Biochemist: The target is a Cthe-2314-like HEPN domain-containing protein from Flavobacterium: MEITEFNGELFKDFIEIVHRTMEEIRIHPEYSLSKNNHQLFSPEGKYANKVFDIYSKINEIKGDFKKIEVFLRRFPLKKIYDENEITHLDYIKYHTEVFYHKSNTLLDLFKLFTNEVYELGYSERKCTWGNLMKSEVVKDSLSIKVIEYYHKSFEHIIKARNLNTHRGIFKDSEKDDIETPMMIYKNSEKFNMELGDDFRKMMPEFLLEYKLKKYKNERLLYIKSGNNAAEQYINFYMNVTIPEFLNRAKAKR

The starting minibinder is: MDVIEEVRAAIKKGMSNKELYKMVAELYLELLHAYDETGSEYYEEQLRIAKPIIEALIAKPKKEQ

The two are predicted to dock like this:
């Protein structure tokens, strides 16, 4: 499926304002490399800089999603992983958890970007979904609609892991169900121990190999689908939100 | 939900381009969510039809007007 792109003319106009207002500071008589120059911004520049800071974080998340997909395609065969007992299951679980965390971070960044673009004036702590939906400025905007649909599309991914992240610890029972029998086989070989026939009938190695392949493929499919969706939501969000930034920035010149 | 039929009906009703953009953008989001949930080829095709329409309707602020 073709991905909706961030409109090139909107992006150029956005970056031109950011670049011009930063250049105005750089040539300012009081400009200093060794201190905070925030007070030197024009009203337009202060506004543009705040918006650009959040844009930069959104863009970083977009890049991180692509890196996670690449990481999951190939488990590196590295001595340091073997020496530290980092398994393929560990590697898949870790990067999947990072993806779920960054999906939540992106949701928060959309809220913060909306807050700054529309100048709602909420502190970071008070920039909540409830407050955004109450705002007469944004409650009916396409920007809020995109956030709503992003949350709906990612709710399954977020909910599937939120119940397992209580107290900040991710749990993966599917990984554990594969890993425990695999460790029993590995230890039996390492210590030259014979496994009972009932265990081999219930948990044959070909079944564990199948489960491992299935676990990897399911996680990779989730990440691929999630990357495509996230990129489309980011690009669409920018296309409906940046016009408001341009109008407000123009009014501050 | 059929993108072509919705757009034709909206034009027949005399929707402005601004109103049409909002309607098609919301329809696109509904289709995107439905595709994300189901993987349906029908929703994928509807998104493919909607994409050039939405791109043609993207609002651009006037630089020099």
């Amino acid at each position: 499926m073709e991905i909706t792109e961030f409109n090139g003319e909107l992006f150029k106009d956005f970056i031109e304002i950011v670049h011009r207002t930063m250049e105005e500071i750089r040539i300012h008589p009081e400009y200093s490399l060794s201190k905070n120059n925030h007070q030197l911004f024009s009203p337009e520049g202060k506004y543009a800089n705040k918006v650009f800071d959040i844009y930069s974080k959104i863009n970083e998340i977009k890049g991180d999603f692509k890196k996670i997909e690449v990481f999951l395609r190939r488990f590196p065969l590295k001595k340091i992983y073997d020496e530290n007992e980092i398994t393929h299951l560990d590697y898949i679980k870790y990067h999947t958890e990072v993806f779920y965390h960054k999906s939540n971070t992106l949701l928060d960044l959309f809220k913060l970007f909306t807050n700054e673009v529309y100048e709602l004036g909420y502190s970071e702590r008070k920039c909540t979904w409830g407050n955004l939906m109450k705002s007469e400025v944004v409650k009916d905007s396409l920007s809020i609609k995109v956030i709503e649909y992003y949350h709906k599309s990612f709710e399954h991914i977020i909910k599937a892991r939120n119940l397992n992240t209580h107290r900040g610890i991710f749990k993966d029972s599917e990984k554990d169900d594969i890993e425990t029998p695999m460790m029993i086989y590995k230890n039996s070989e390492k210590f030259n121990m014979e496994l009972g026939d009932d265990f081999r009938k219930m948990m044959p190695e070909f079944l564990l190999e199948y489960k491992l392949k299935k676990y990897k493929n399911e996680r990779l499919l989730y990440i691929k689908s999630g990357n495509n969706a996230a990129e489309q939501y980011i690009n669409f969000y920018m296309n409906v939100t940046i016009p408001e930034f341009l109008n407000r920035a123009k009014a501050k010149r | 939900m059929d993108v072509i039929e919705e757009v034709r009906a909206a034009i027949k009703k005399g929707m402005s381009n601004k109103e049409l953009y909002k309607m098609v953008a919301e329809l696109y989001l509904e289709l995107l969510h439905a595709y994300d949930e189901t993987g349906s080829e029908y929703y994928e095709e509807q998104l493919r039809i909607a994409k050039p329409i939405i791109e043609a309707l993207i609002a651009k602020p006037k630089k020099e007007q």

Structural biologist: All structures and binding effects here are model predictions, so experiments might show something different.

Biochemist: The binder's Lys60 grazes the target's Glu9. True or false: Lys60 to Leu is predicted to outperform the starting design.

Structural biologist: False, they roughly tie, so we keep the original. Leu60 finds no lasting partner, suggesting this position contributes little.

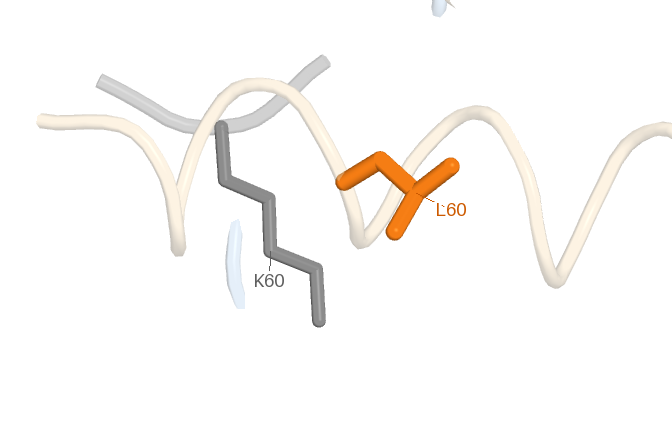
Lys60 to Leu, with the old binder overlaid on the new pose, old side chain gray, new orange, and no target residue (blue elsewhere) close enough to draw. The close-ups each come from a single predicted structure, whose polar contacts are dashed; the description keeps to bonds found in a majority of the models.

Biochemist: Tyr28 hydrogen-bonds to the target's Thr4 and Gln232 and touches Phe236, while Leu29 nestles among Lys145, Val146, Tyr149, Tyr233 and Phe236. Is it correct that Tyr28 to Leu with Leu29 to Asp improves predicted binding?

Structural biologist: Incorrect; it does far worse, and cannot be placed reliably on the target. Burying a charge in that greasy pocket is probably costly, though losing the tyrosine may also matter.

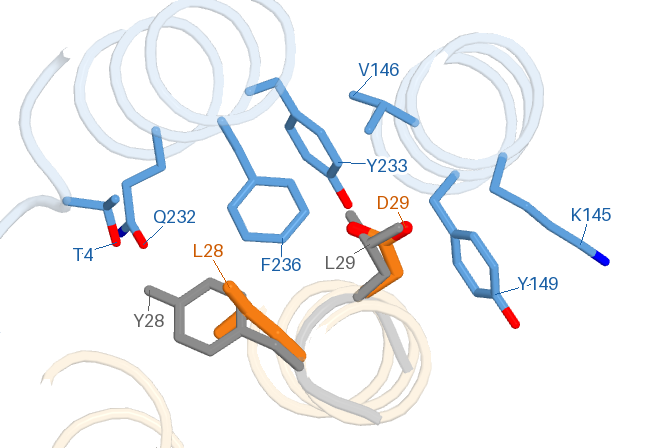
Tyr28 to Leu and Leu29 to Asp, overlaid on the earlier pose near the target's Tyr149, Tyr233 and Phe236.

Biochemist: Asp36 touches and hydrogen-bonds to the target's Ser153. Would I regret ordering Asp36 to Tyr?

Structural biologist: No, predicted binding improves greatly, making this the best design so far. Tyr36 contacts the target's Met1, Ser153, Ala229 and Tyr233, and hydrogen-bonds to Asn228 and the Ala229 backbone. It seems to fill space that aspartate cannot reach.

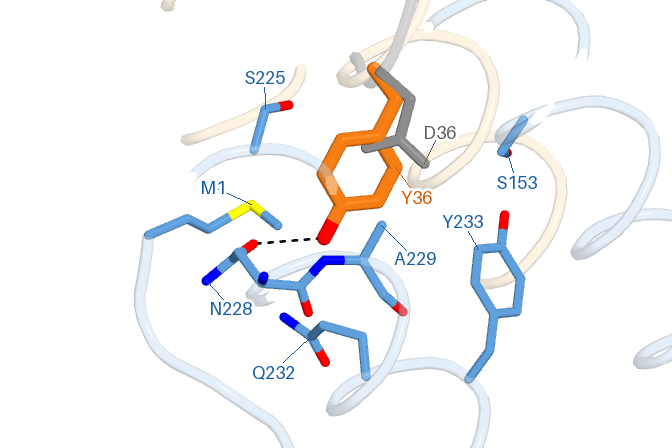
Asp36 to Tyr, with the target's Ser153, Asn228, Ala229 and Tyr233.

Biochemist: Glu37 touches and hydrogen-bonds with the target's His156, and Lys51 forms a salt bridge with its Glu2. With Glu37 to Lys and Lys51 to Ala, does the binder hold on as well?

Structural biologist: Yes, and the prediction is even better, so both stay. Lys37 hydrogen-bonds to the target's Ser153 backbone, Ala51 brushes Ile3 and Thr4, and the binder's Tyr36 now reaches Phe154. A closer fit around Ser153 may help, but I can't credit either mutation alone.

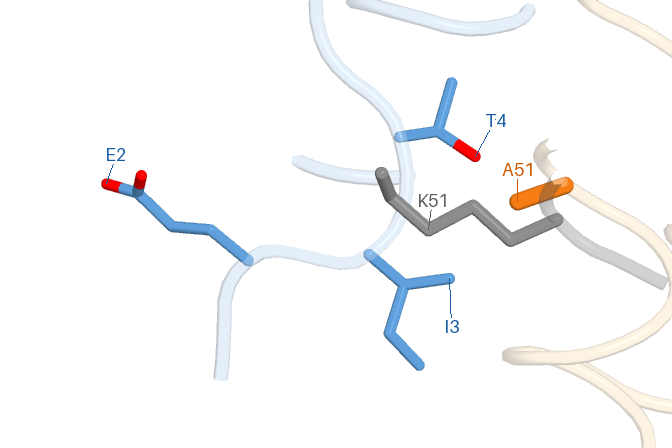
Lys51 to Ala, with the target's Glu2, Ile3 and Thr4.

Biochemist: Leu47 rests against the target's Ile3. True or false: Leu47 to Tyr would outperform the best design so far.

Structural biologist: False, it is predicted to underperform and is dropped. Tyr47 only skims the target's Gln232, so perhaps a rigid ring fits poorly here.

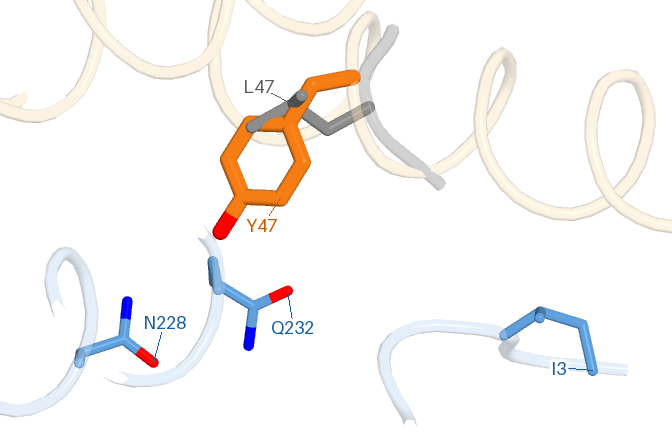
Leu47 to Tyr, with the target's Ile3, Asn228 and Gln232.

Biochemist: Tyr28 meets the target's Thr4, Gln232 and Phe236, and Glu30 lies against Tyr149. Is it correct that Tyr28 to Lys with Glu30 to Asn comes out ahead?

Structural biologist: Incorrect; predicted binding is far worse. Lys28 keeps Thr4 and Phe236 but loses the Gln232 hydrogen bond, while Asn30 gains one to Tyr149. I suspect lysine replaces the ring poorly beside Phe236, though the mutations aren't separated.

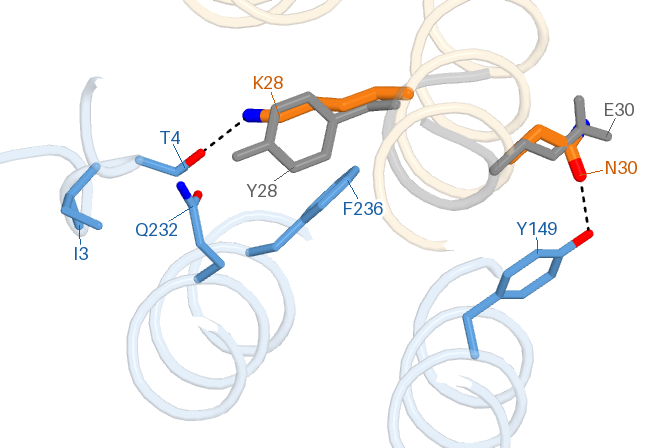
Tyr28 to Lys and Glu30 to Asn, with the target's Thr4, Tyr149, Gln232 and Phe236.

Biochemist: Leu47 touches the target's Ile3, and Glu55 hydrogen-bonds to its Asn7. Would I regret Leu47 to Ile with Glu55 to Asp?

Structural biologist: Probably; predicted binding gets worse. Ile47 moves to the target's Met1, and Asp55, perhaps too short, has no stable partner. The binder's Tyr36 also leaves Ser153 and Phe154, which may contribute.

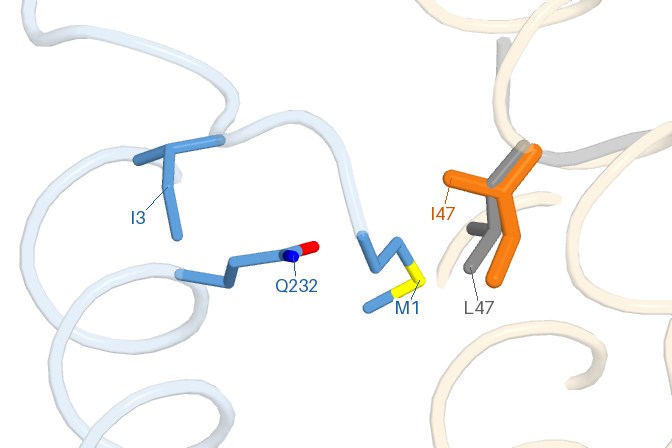
Leu47 to Ile, with the target's Met1, Ile3 and Gln232.

Biochemist: Ala25 sits against the target's Leu142 and Phe236, while Pro61 makes no lasting contact. Does Ala25 to Ser with Pro61 to Ile hold on as well?

Structural biologist: Yes, it is predicted to hold better, and becomes the best design so far. Ser25 has the same neighbors and Ile61 stays clear of the target, so the contacts don't explain the gain.

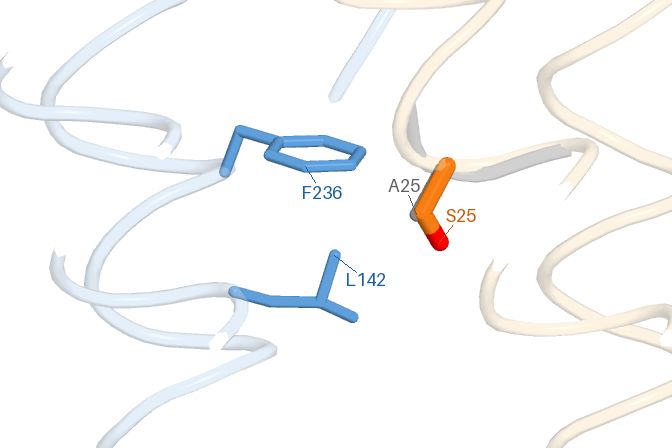
Ala25 to Ser, with the target's Leu142 and Phe236.

Biochemist: Tyr36 now lies among the target's Ser153, Phe154, Ser225, Gly226 and Ala229, and Glu55 grazes Asn7. True or false: Tyr36 to Arg with Glu55 to Asn would do better.

Structural biologist: False, the prediction is worse. Asn55 hydrogen-bonds to Asn7 and Arg36 to the Ser153 backbone, but arginine abandons the rest of that pocket, which likely costs more.

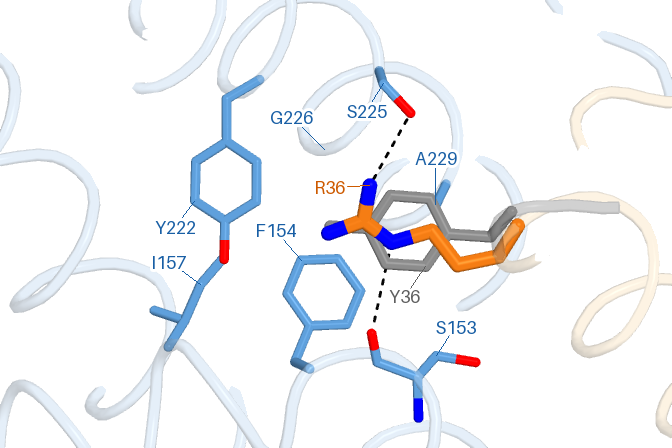
Tyr36 to Arg, with the target's Ser153, Phe154, Gly226 and Ala229.

Biochemist: Lys22 touches the target's Leu142 and hydrogen-bonds to its Asp140 backbone. Is it correct that Lys22 to Gln, with Tyr36 to Lys in that same pocket, improves predicted binding?

Structural biologist: Incorrect; it is on par, so neither is kept. Gln22 retains only Leu142. Lys36 hydrogen-bonds to the Ser153 backbone and still reaches Phe154, Gly226 and Ala229, so its long carbon chain may stand in for the ring.

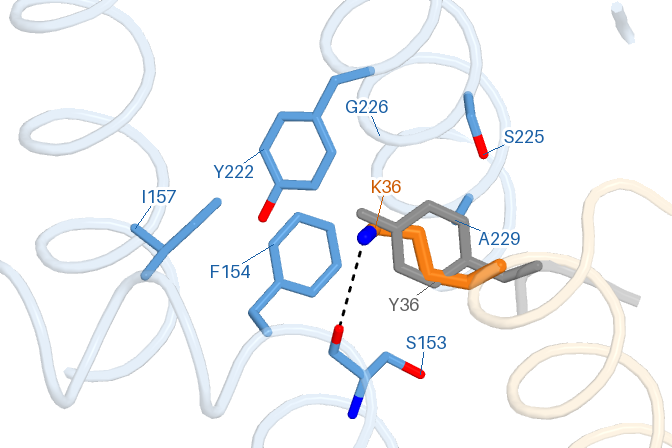
Tyr36 to Lys, with the target's Ser153, Phe154, Gly226 and Ala229.

Biochemist: Tyr21 leans on the target's Leu142, and Glu26 on its Lys145. Would I regret Tyr21 to Trp with Glu26 to Tyr?

Structural biologist: Probably; predicted binding falls sharply. Both contacts persist and Trp21 adds Val240, but the binder's Lys22 loses its Asp140 hydrogen bond. The extra bulk may disturb the fit, or removing a negative charge beside Lys145 may hurt.

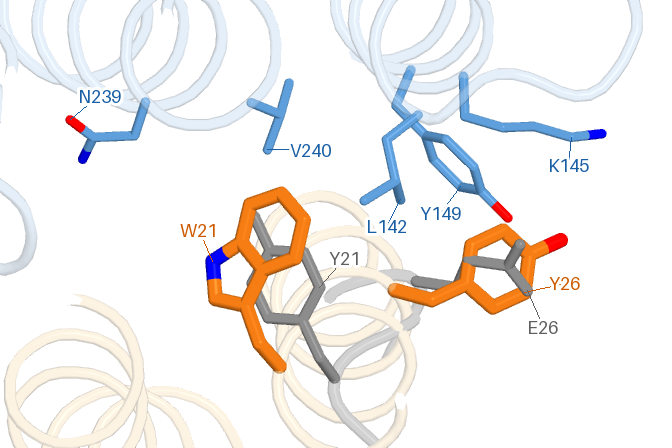
Tyr21 to Trp and Glu26 to Tyr, with the target's Leu142, Lys145 and Val240.

Biochemist: Glu44 brushes the target's Met1 and Ile3, and Arg48 rests on both. Does Glu44 to Arg with Arg48 to Glu hold on as well?

Structural biologist: Yes, about as well in the prediction, so the swap isn't adopted. Arg44 brushes the same residues and Glu48 keeps Ile3. Neither forms a salt bridge with the target, which may explain the indifference.

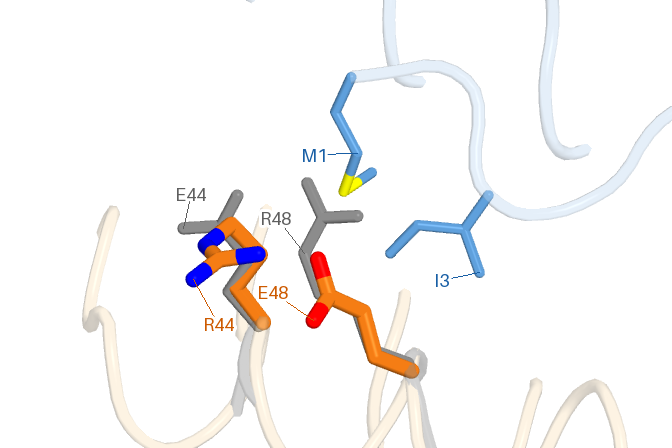
Glu44 to Arg and Arg48 to Glu, with the target's Met1 and Ile3.

Biochemist: Ser25 touches the target's Leu142 and Phe236. His33 contacts its Tyr149, Lys152 and Ser153, hydrogen-bonding to the serine. True or false: Ser25 to Met with His33 to Tyr would do better.

Structural biologist: False, it is predicted to do far worse. Both keep their neighbors, but Tyr33 lacks the hydrogen bond, and the binder's Tyr36 slips off Ser153 and Phe154. The larger ring may crowd that spot.

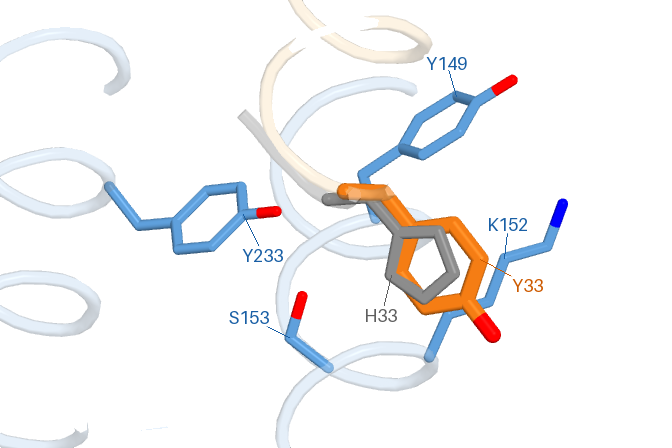
His33 to Tyr, with the target's Tyr149, Lys152 and Ser153.

Biochemist: Take Ser25 to Met again, beside the target's Leu142 and Phe236, now with Leu47 to Met, beside Ile3. Is it correct that this improves predicted binding?

Structural biologist: Incorrect; it is on par and isn't kept. Met25 additionally reaches Ile3, while Met47 just skims Gln232. Methionine seems tolerated at 25, pointing to Tyr33 as the likelier problem before.

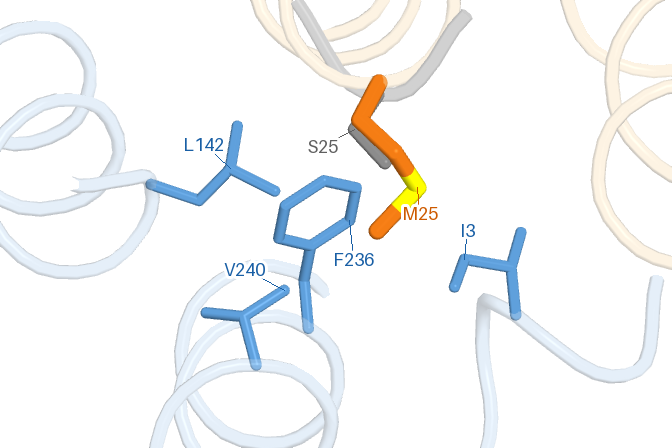
Ser25 to Met, with the target's Ile3, Leu142 and Phe236.

Biochemist: Lys22 meets the target's Asp140 and Leu142, and Tyr36 spans its pocket from Ser153 to Ala229. Would I regret Lys22 to Arg with Tyr36 to Asn?

Structural biologist: Probably; predicted binding weakens. Arg22 preserves the lysine's contacts, but Asn36 touches only Ala229 and is presumably too short for the pocket.

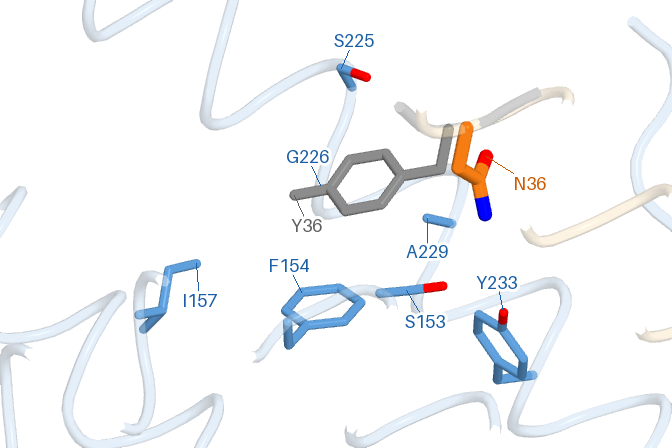
Tyr36 to Asn, with the target's Ser153, Phe154 and Ala229.

Biochemist: Glu30 and His33 both touch the target's Tyr149, with His33 also meeting Lys152 and hydrogen-bonding to Ser153. Does Glu30 to Pro with His33 to Phe hold on as well?

Structural biologist: No, far less well in the prediction, and the binder shifts position. Both keep their neighbors, but Phe33 cannot form the hydrogen bond, and the binder's Leu29 loses Tyr233. Proline may also distort this helix.

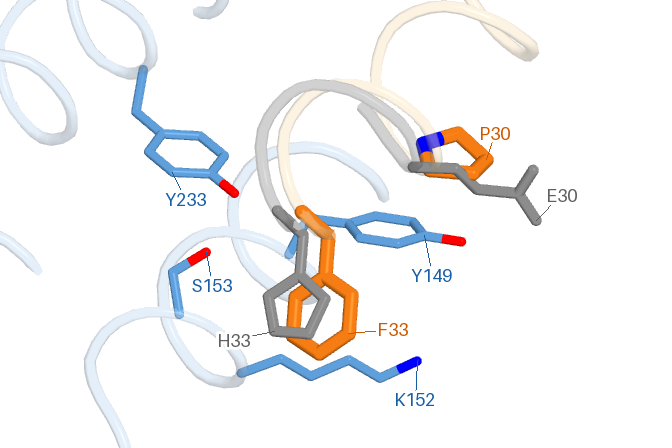
Glu30 to Pro and His33 to Phe, with the target's Tyr149, Lys152, Ser153 and Tyr233.

Biochemist: Leu47 touches the target's Ile3, and Glu55 grazes its Asn7. True or false: Leu47 to Lys with Glu55 to Ala would outperform the best design so far.

Structural biologist: True, predicted binding improves, and both stay. Lys47 hydrogen-bonds to the target's Gln232, which tyrosine and methionine only skimmed, and Ala55 settles against Met1. Either could account for the gain.

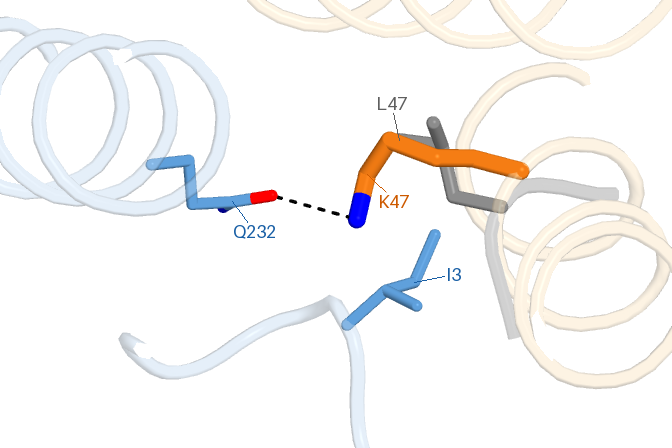
Leu47 to Lys, with the target's Ile3 and Gln232.

Biochemist: Which design is best overall?

Structural biologist: That last one, predicted to bind far better than the start. It carries Ser25, Tyr36, Lys37, Lys47, Ala51, Ala55 and Ile61: MDVIEEVRAAIKKGMSNKELYKMVSELYLELLHAYYKTGSEYYEEQKRIAAPIIAALIAKIKKEQ

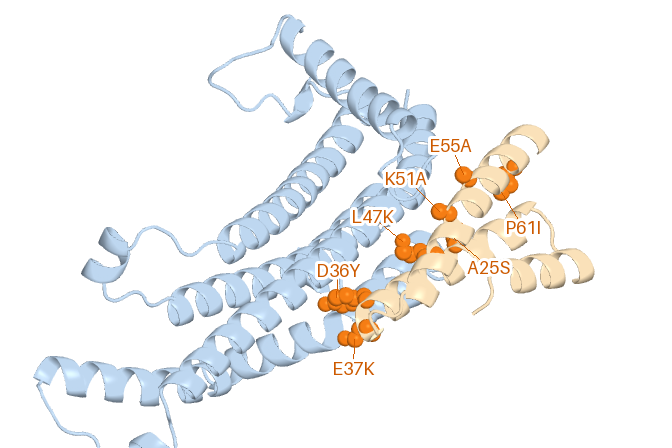
The final complex, with the target pale blue, the binder pale orange and the mutated side chains as orange spheres.

Biochemist: So what does this target want from a binder?

Structural biologist: The predictions favor an interface carried by the binder's second helix. Leu29 fills the hydrophobic pocket around the target's Val146, Tyr149, Tyr233 and Phe236, flanked by the binder's Tyr28 and Leu32. His33 and Lys37 hydrogen-bond to the target's Ser153. Position 36 favors a side chain that reaches across to the target's Phe154 and Ala229: tyrosine gives the clearest gain, and lysine appears tolerated.

On the third helix, they favor Lys47 reaching the target's Gln232, with alanines at 51 and 55 against its N-terminus, although those mutations all came in pairs.

They disfavor tyrosine at 47 and aspartate at 36. With less certainty, because the mutations were paired, I would also avoid charge at 28 or 29, proline at 30, larger rings at 33, arginine or asparagine at 36, and added aromatic bulk at 21 and 26.